Heavy-chain replacements in an antibody Fv against FlbT

The target was the bacterial flagellar protein FlbT, and the site was a largely helical surface with adjoining loops.

Target sequence: MPLMLTLKPGERVILAGAVIKNGPTVSHLQIENQVTLLRQKDILTEIEATTPCKKIYLIVQLMYIGDGLNSELAQVYWDLVRDVLTAAPSTNDLISQISAYILNSSFYPALKVAKKLILYEEELIKHATTLG

Starting Fv: VH: DVQLQESGPSLVKPSQTLSLTCSVTGDSILRSAWSWIRKFPGNRLEYMGYVRIFDLTGYNPSLKSRISITRDTSKNQYYLDLNSVTTEDTATYYCANNELDYWGQGTLVTVSA VL: DIVLTQSPATLSVTPGNSVSLSCRASQSVGSELHWYQQKSHESPRLLIKFASTLESGIPSRFSGSGSGTDFTLSINSVETEDFGMYFCQQSYSYPYTFGGGTKLEIK

Here is the predicted structure of the unmutated complex.
């Protein structure tokens, strides 16, 4: 069951653990087997990971596109989780879901929940600045 | 697999800053911690420190505030800066991954007037 | 810092004979003790990780044992390519530390 992938000029995709940047013209690719894939819209760079929840997303992203959980990524993840739960206890449900997925090696579902966590963080920041 | 290569000057004058580059191929430096180690004349090895994601570092206390390890993920490189060197900093400098199972070739840096 | 003391400092051996190299830690490092070989003008080469696990590509004549504070690297039937320096290294705590080395030389 092939997947058709169209890349815009300069568009990045992470495919089977490789970070691929398309050249100056549109590319059309056919992926003939099941592989890990992240489109540019779902890729977070380290420079973009400016908030604690974005950093959690990036760590989960690295688990997904790499060799899964290792001791170093685990240490950074749990430290970030501790900091976020301390600052915002209302994040507990989303974080518990992410952590359960990580412990079960379900990194793509973990990443999807981590995206929800980023959106929740944005709502928390928005309400804090409005109350002011 | 992963390959590391050190580059930089082989001769540095006392009181200057020793600056080295490690170029990494075969893996992204974002995914792990990356180390600097040196070997003195007389075969003594010293772990100098590491850098990892979010520019987090850990330095050997023996180097105090003289050491700085930084990285550039866009070039897949990381760097050693050692300030205020003396002749006792003469050593072969190695870059290596966190587990110390992949090493560069090493570069001899001599500190001499 | 955890001090690793290697003995003997130099070990002379006739090829074909077996040897053992000792590494003693100043405090327990559990099994987080690793062994390296370094030949002249080469980088260190990992031989044994986590006290007893042979690294891929390393000949089976190398083996490691021990836990806590006392560790041993054994080489059965030493070959001429085995001569050089051997270092132990602990990863139990930062900073990582290395032993002073054992030089294995031809008798």
């Amino acid at each position: 069951m092939p997947l058709m992938l169209t890349l815009k000029p300069g568009e990045r995709v992470i495919l089977a653990g490789a970070v691929i940047k398309n050249g100056p013209t549109v590319s059309h690719l056919q992926i003939e087997n099941q592989v890990t894939l992240l489109r540019q819209k779902d890729i977070l760079t380290e420079i973009e990971a400016t908030t604690p929840c974005k950093k959690i997303y990036l760590i989960v992203q690295l688990m997904y596109i790499g060799d899964g959980l290792n001791s170093e990524l685990a240490q950074v993840y749990w430290d970030l989780v501790r900091d976020v739960l301390t600052a915002a206890p209302s994040t507990n449900d989303l974080i518990s879901q992410i952590s359960a997925y990580i412990l079960n090696s379900s990194f793509y579902p973990a990443l999807k929940v981590a995206k929800k966590l980023i959106l929740y963080e944005e709502e928390l920041i928005k309400h804090a600045t409005t109350l002011g | 697999d992963v390959q590391l290569q050190e580059s930089g000057p082989s001769l540095v004058k006392p009181s200057q800053t020793l600056s080295l580059t490690c170029s990494v191929t075969g893996d992204s430096i974002l995914r792990s911690a990356w180390s600097w180690i040196r070997k003195f004349p007389g075969n003594r090895l010293e772990y100098m420190g590491y850098v990892r994601i979010f520019d987090l570092t850990g330095y050997n206390p023996s180097l105090k505030s003289r050491i700085s390890i930084t990285r550039d993920t866009s070039k897949n490189q990381y760097y050693l800066d050692l300030n205020s060197v003396t002749t006792e900093d003469t050593a072969t400098y190695y870059c290596a991954n966190n587990e110390l199972d992949y090493w560069g070739q090493g570069t001899l840096v001599t500190v001499s007037a | 810092d955890i001090v690793l003391t290697q003995s003997p400092a130099t070990l002379s051996v006739t090829p074909g004979n077996s040897v053992s190299l000792s590494c003693r830690a100043s405090q327990s490092v559990g099994s987080e003790l690793h062994w390296y070989q370094q030949k002249s003008h080469e980088s260190p080469r990992l031989l044994i990780k986590f006290a007893s696990t042979l690294e891929s590509g390393i000949p089976s004549r190398f083996s490691g044992s021990g836990s806590g504070t006392d560790f041993t690297l054994s080489i059965n039937s030493v070959e001429t390519e085995d001569f050089g320096m051997y270092f132990c290294q602990q990863s139990y705590s930062y900073p990582y530390t290395f032993g002073g080395g054992t030089k294995l030389e031809i008798k």

All structures and outcomes here were model predictions, untested at the bench. HC and LC denote the antibody's heavy and light chains, numbered sequentially along each chain. Each design was made from and compared with the incumbent, the best design up to that point.

1. Scoring of HC F54L placed its predicted binding below that of the starting Fv, which remained the incumbent. The replacement traded an aromatic ring in CDR-H2 for a smaller, branched side chain. Neither version had a reliable binding orientation, so contacts could not explain the difference.

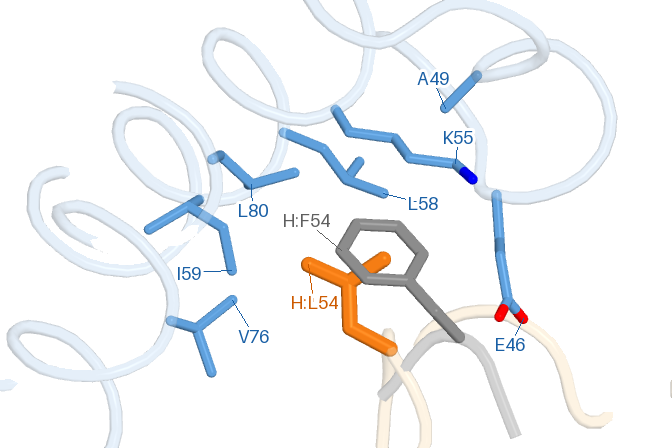
HC F54L near target E46, K55, L58 and I59, with the old side chain gray, the new one orange and target residues blue. Only one of the repeated predictions is pictured each time, with dashes for its possible hydrogen bonds; the description keeps to bonds found in a majority of the models.

2. With HC E99K applied, predicted binding was enhanced, and this design became the incumbent. The complex now adopted a definite orientation, although the new CDR-H3 lysine made no consistent target contact. Reversing the charge may have eased the approach to a surface carrying acidic residues such as target E72.

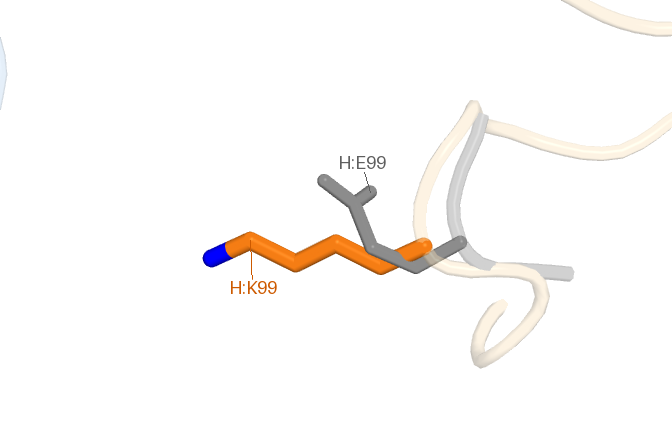
HC E99K, with no target residue close enough to show.

3. Once the binder acquired HC I53W, the modelled complex was far less stable, so isoleucine stayed. This CDR-H2 residue had nestled against target L58, I59 and V76, whereas the tryptophan variant could not be placed reliably. The bulky indole probably did not fit that hydrophobic patch.

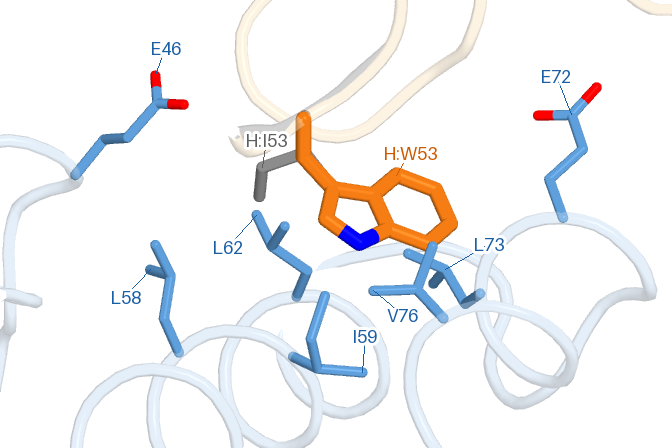
HC I53W laid onto the earlier pose, beside target L58, I59 and V76.

4. The HC I53L variant was predicted to associate far less readily than the incumbent and was dropped. Even this isomer left the orientation uncertain, so size alone could not explain the preference. Target L58, I59 and V76 seemed to suit the particular shape of isoleucine, which branches closer to the backbone than leucine.

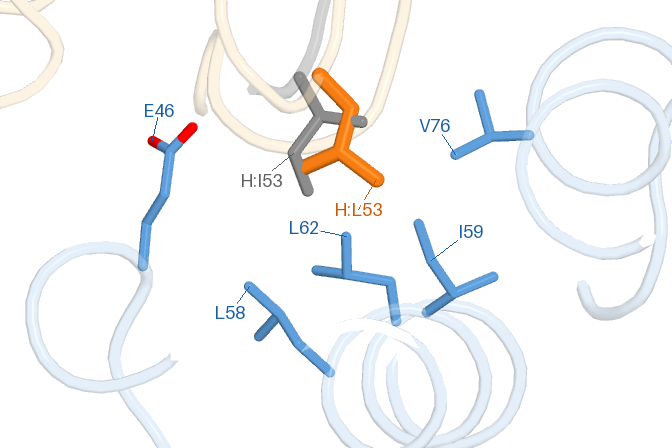
HC I53L laid onto the earlier pose, near target L58, I59, L62 and V76.

5. With HC R31S in place, the binder appeared to underperform the incumbent in the model, and arginine was kept. This CDR-H1 residue had only grazed target G17, L62, I65, G66, E72 and L73, yet serine left no dependable binding mode. Arginine's reach or positive charge may have mattered more than those light contacts suggested.

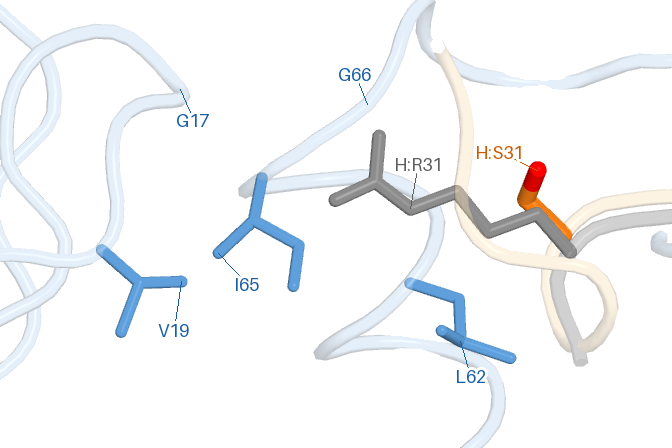
HC R31S beside target G17, V19, L62, I65 and G66.

6. HC F54K fell far below the incumbent in predicted binding and was discarded. Phenylalanine had lain against target E46, K55, L58, I59 and V76, with its backbone hydrogen-bonded to E46. With lysine, the orientation became uncertain. A positive charge likely sat poorly among hydrophobic side chains and beside target K55, while the earlier leucine result hinted that the ring itself mattered.

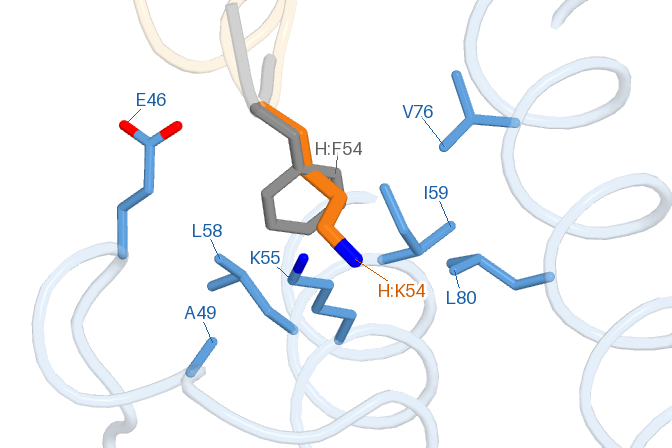
HC F54K laid onto the earlier pose, near target E46, K55, L58, I59 and V76.

7. With HC A33F applied, computed binding improved, and the replacement was carried forward. Alanine in CDR-H1 had offered only a backbone hydrogen bond to target E72, whereas phenylalanine rested against target E72, Q75 and V76, plausibly filling unused space. Elsewhere, HC R52 exchanged a hydrogen bond to target Q75 for a salt bridge with target D79, and HC L30 lost its packing against target E46.

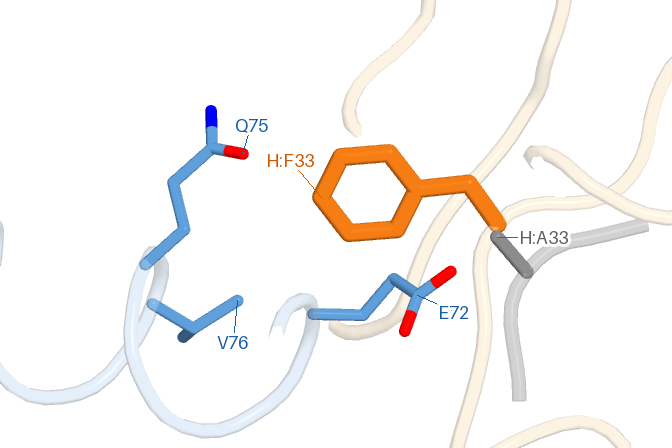
HC A33F beside target E72, Q75 and V76.

8. Adding HC G58Y made the predicted complex more stable, giving a new incumbent. Neither residue at this CDR-H2 position consistently touched the target. However, the backbone hydrogen bond from HC F33 to target E72 returned, and HC T73 gained a hydrogen bond to target E46. Replacing a flexible glycine may have steadied the neighbouring structure.

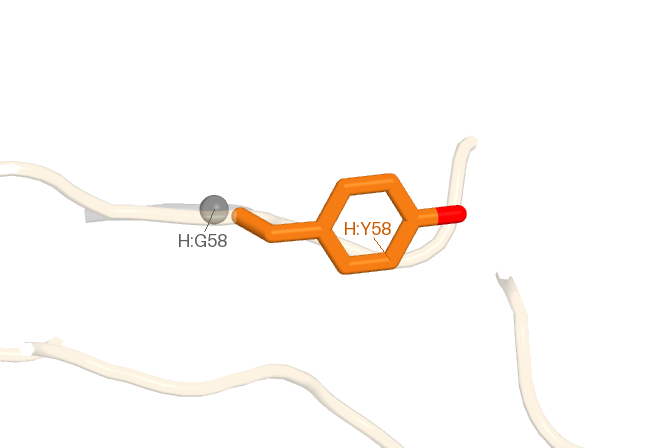
HC G58Y, with no target residue within drawing range.

9. The HC S32R variant was expected to associate more readily than the incumbent and took its place. Like serine, this CDR-H1 arginine only brushed target E72, though HC K99 gained a hydrogen bond to target S71. Extra positive charge near the glutamate may have helped without a direct salt bridge.

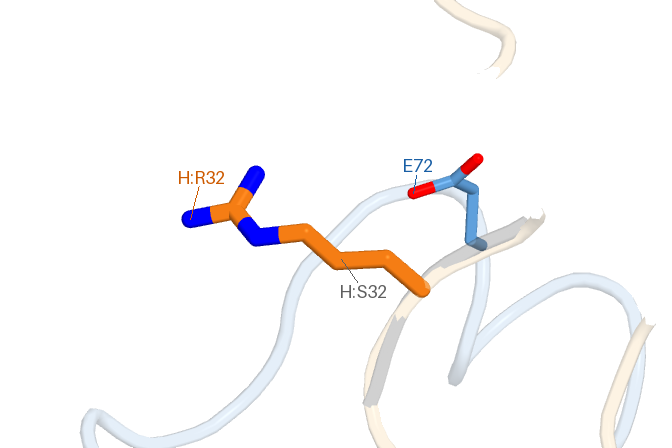
HC S32R near target E72.

10. With HC L56V in place, the binder was predicted to outbind the incumbent, and valine was retained. Neither side chain held a target contact at this CDR-H2 position. HC D55 no longer sat close to the like charge of target E46. That relief perhaps outweighed losing both the HC R52 salt bridge to target D79 and the HC F54 contact with target V76.

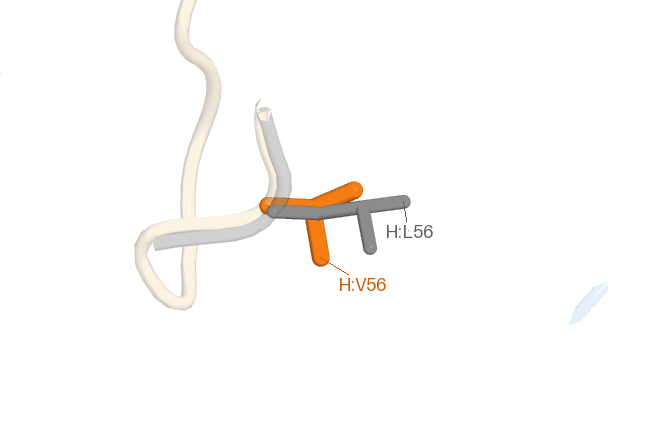
HC L56V, with no target residue near enough to appear.

11. Scoring put HC F33M below the incumbent in predicted binding, so phenylalanine stayed. Methionine kept the backbone hydrogen bond and packing with target E72 but lost target Q75 and V76. HC R32 gained packing and a salt bridge with target E72, which apparently could not make up for the ring's broader coverage.

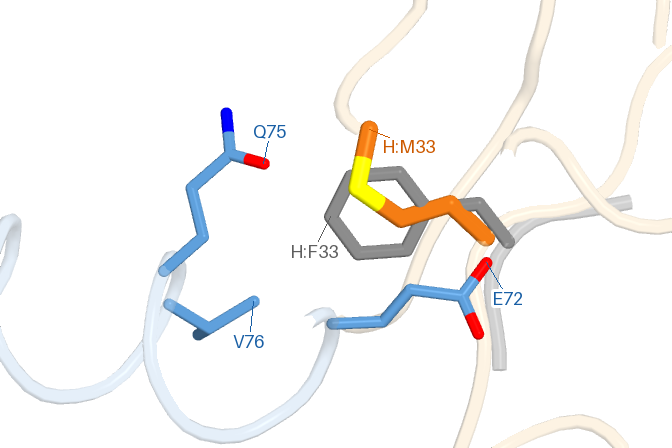
HC F33M alongside target E72, Q75 and V76.

12. With HC D101R applied, predicted binding was roughly maintained, and the incumbent stood. Neither residue at this CDR-H3 position engaged the target consistently. Unlike HC E99K, this charge reversal brought no clear benefit, suggesting that the location of a positive charge mattered.

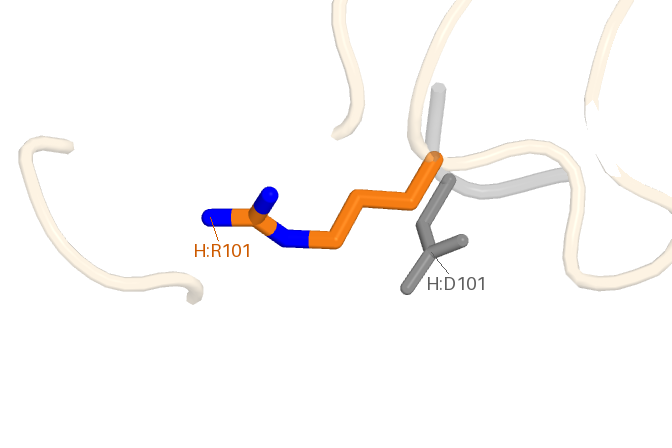
HC D101R, with no target residue close enough to draw.

13. After HC L30A, the modelled complex was about as stable as before, and the replacement was not adopted. Both side chains touched target L62 from CDR-H1, so leucine's extra bulk seemed dispensable. HC D55 again came close to target E46 without an evident cost, which cautioned against crediting design 10 wholly to relief of that repulsion.

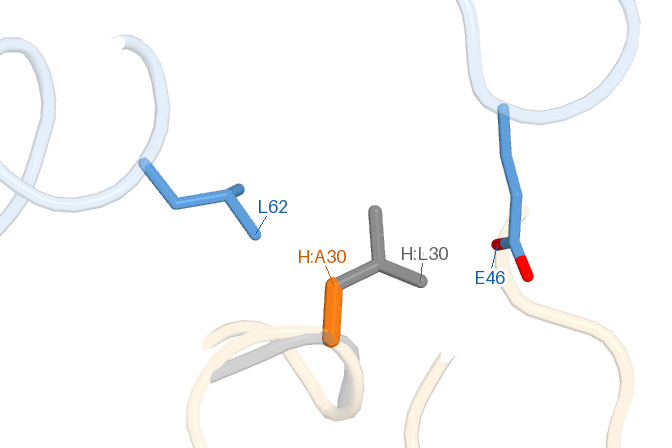
HC L30A near target E46 and L62.

14. The HC F33A revertant was predicted to associate less readily than the incumbent and was set aside. Alanine preserved the backbone hydrogen bond to target E72 but gave up the packing against target E72, Q75 and V76, while HC R32 settled against E72. Together with methionine, this pointed to the ring's contacts as the useful feature.

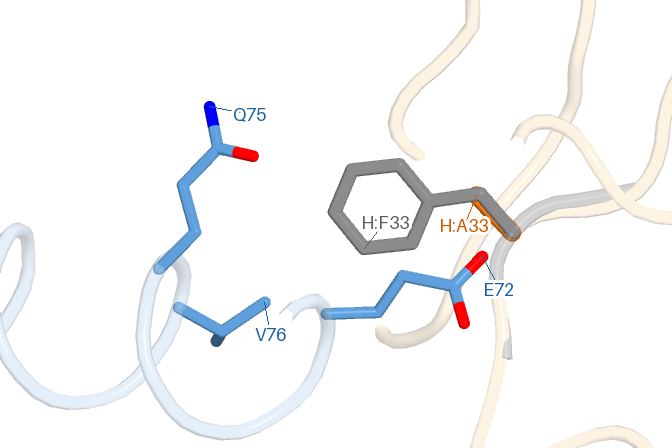
HC F33A next to target E72, Q75 and V76.

The overall best was design 10, whose predicted binding was far better than the start and whose interface was confidently modelled. It carried HC S32R, A33F, L56V, G58Y and E99K, with the LC unchanged.

Final Fv: VH: DVQLQESGPSLVKPSQTLSLTCSVTGDSILRRFWSWIRKFPGNRLEYMGYVRIFDVTYYNPSLKSRISITRDTSKNQYYLDLNSVTTEDTATYYCANNKLDYWGQGTLVTVSA VL: DIVLTQSPATLSVTPGNSVSLSCRASQSVGSELHWYQQKSHESPRLLIKFASTLESGIPSRFSGSGSGTDFTLSINSVETEDFGMYFCQQSYSYPYTFGGGTKLEIK

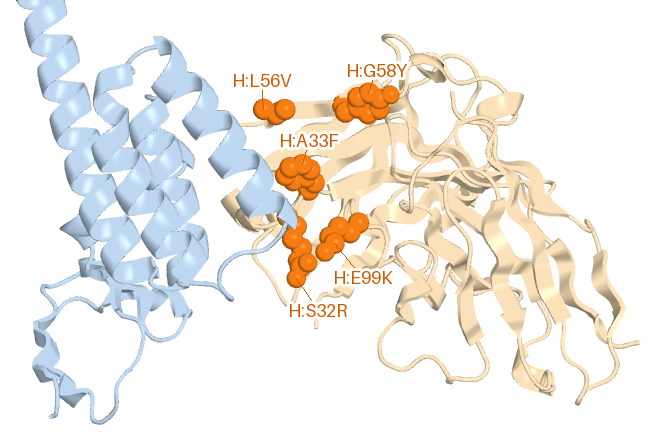
The whole final complex, with the target pale blue, the binder pale orange and side chains differing from the start as orange spheres.

For this target, the predictions favored closely fitted hydrophobic side chains on the helical patch. That meant isoleucine at HC 53 against target L58, I59 and V76, phenylalanine at HC 54 against target E46, K55, L58 and I59, and phenylalanine at HC 33 across target E72, Q75 and V76. HC R52 also leaned on target V76, and either leucine or alanine at HC 30 served against target L62.

Around that core, they favored long, basic side chains. In the final model, HC R31 lay along target L62, G66, D67 and L73, hydrogen-bonding to the backbones of target L62 and G68. Framework HC R71, which was never varied, formed a salt bridge with target E46, and HC K99 rested on target E72. Arginine at HC 32, valine at HC 56 and tyrosine at HC 58 were preferred despite little or no direct contact.

The predictions argued against enlarging or reshaping HC I53, removing the ring at HC 33 or 54, shortening HC R31 to serine, or leaving glutamate at HC 99.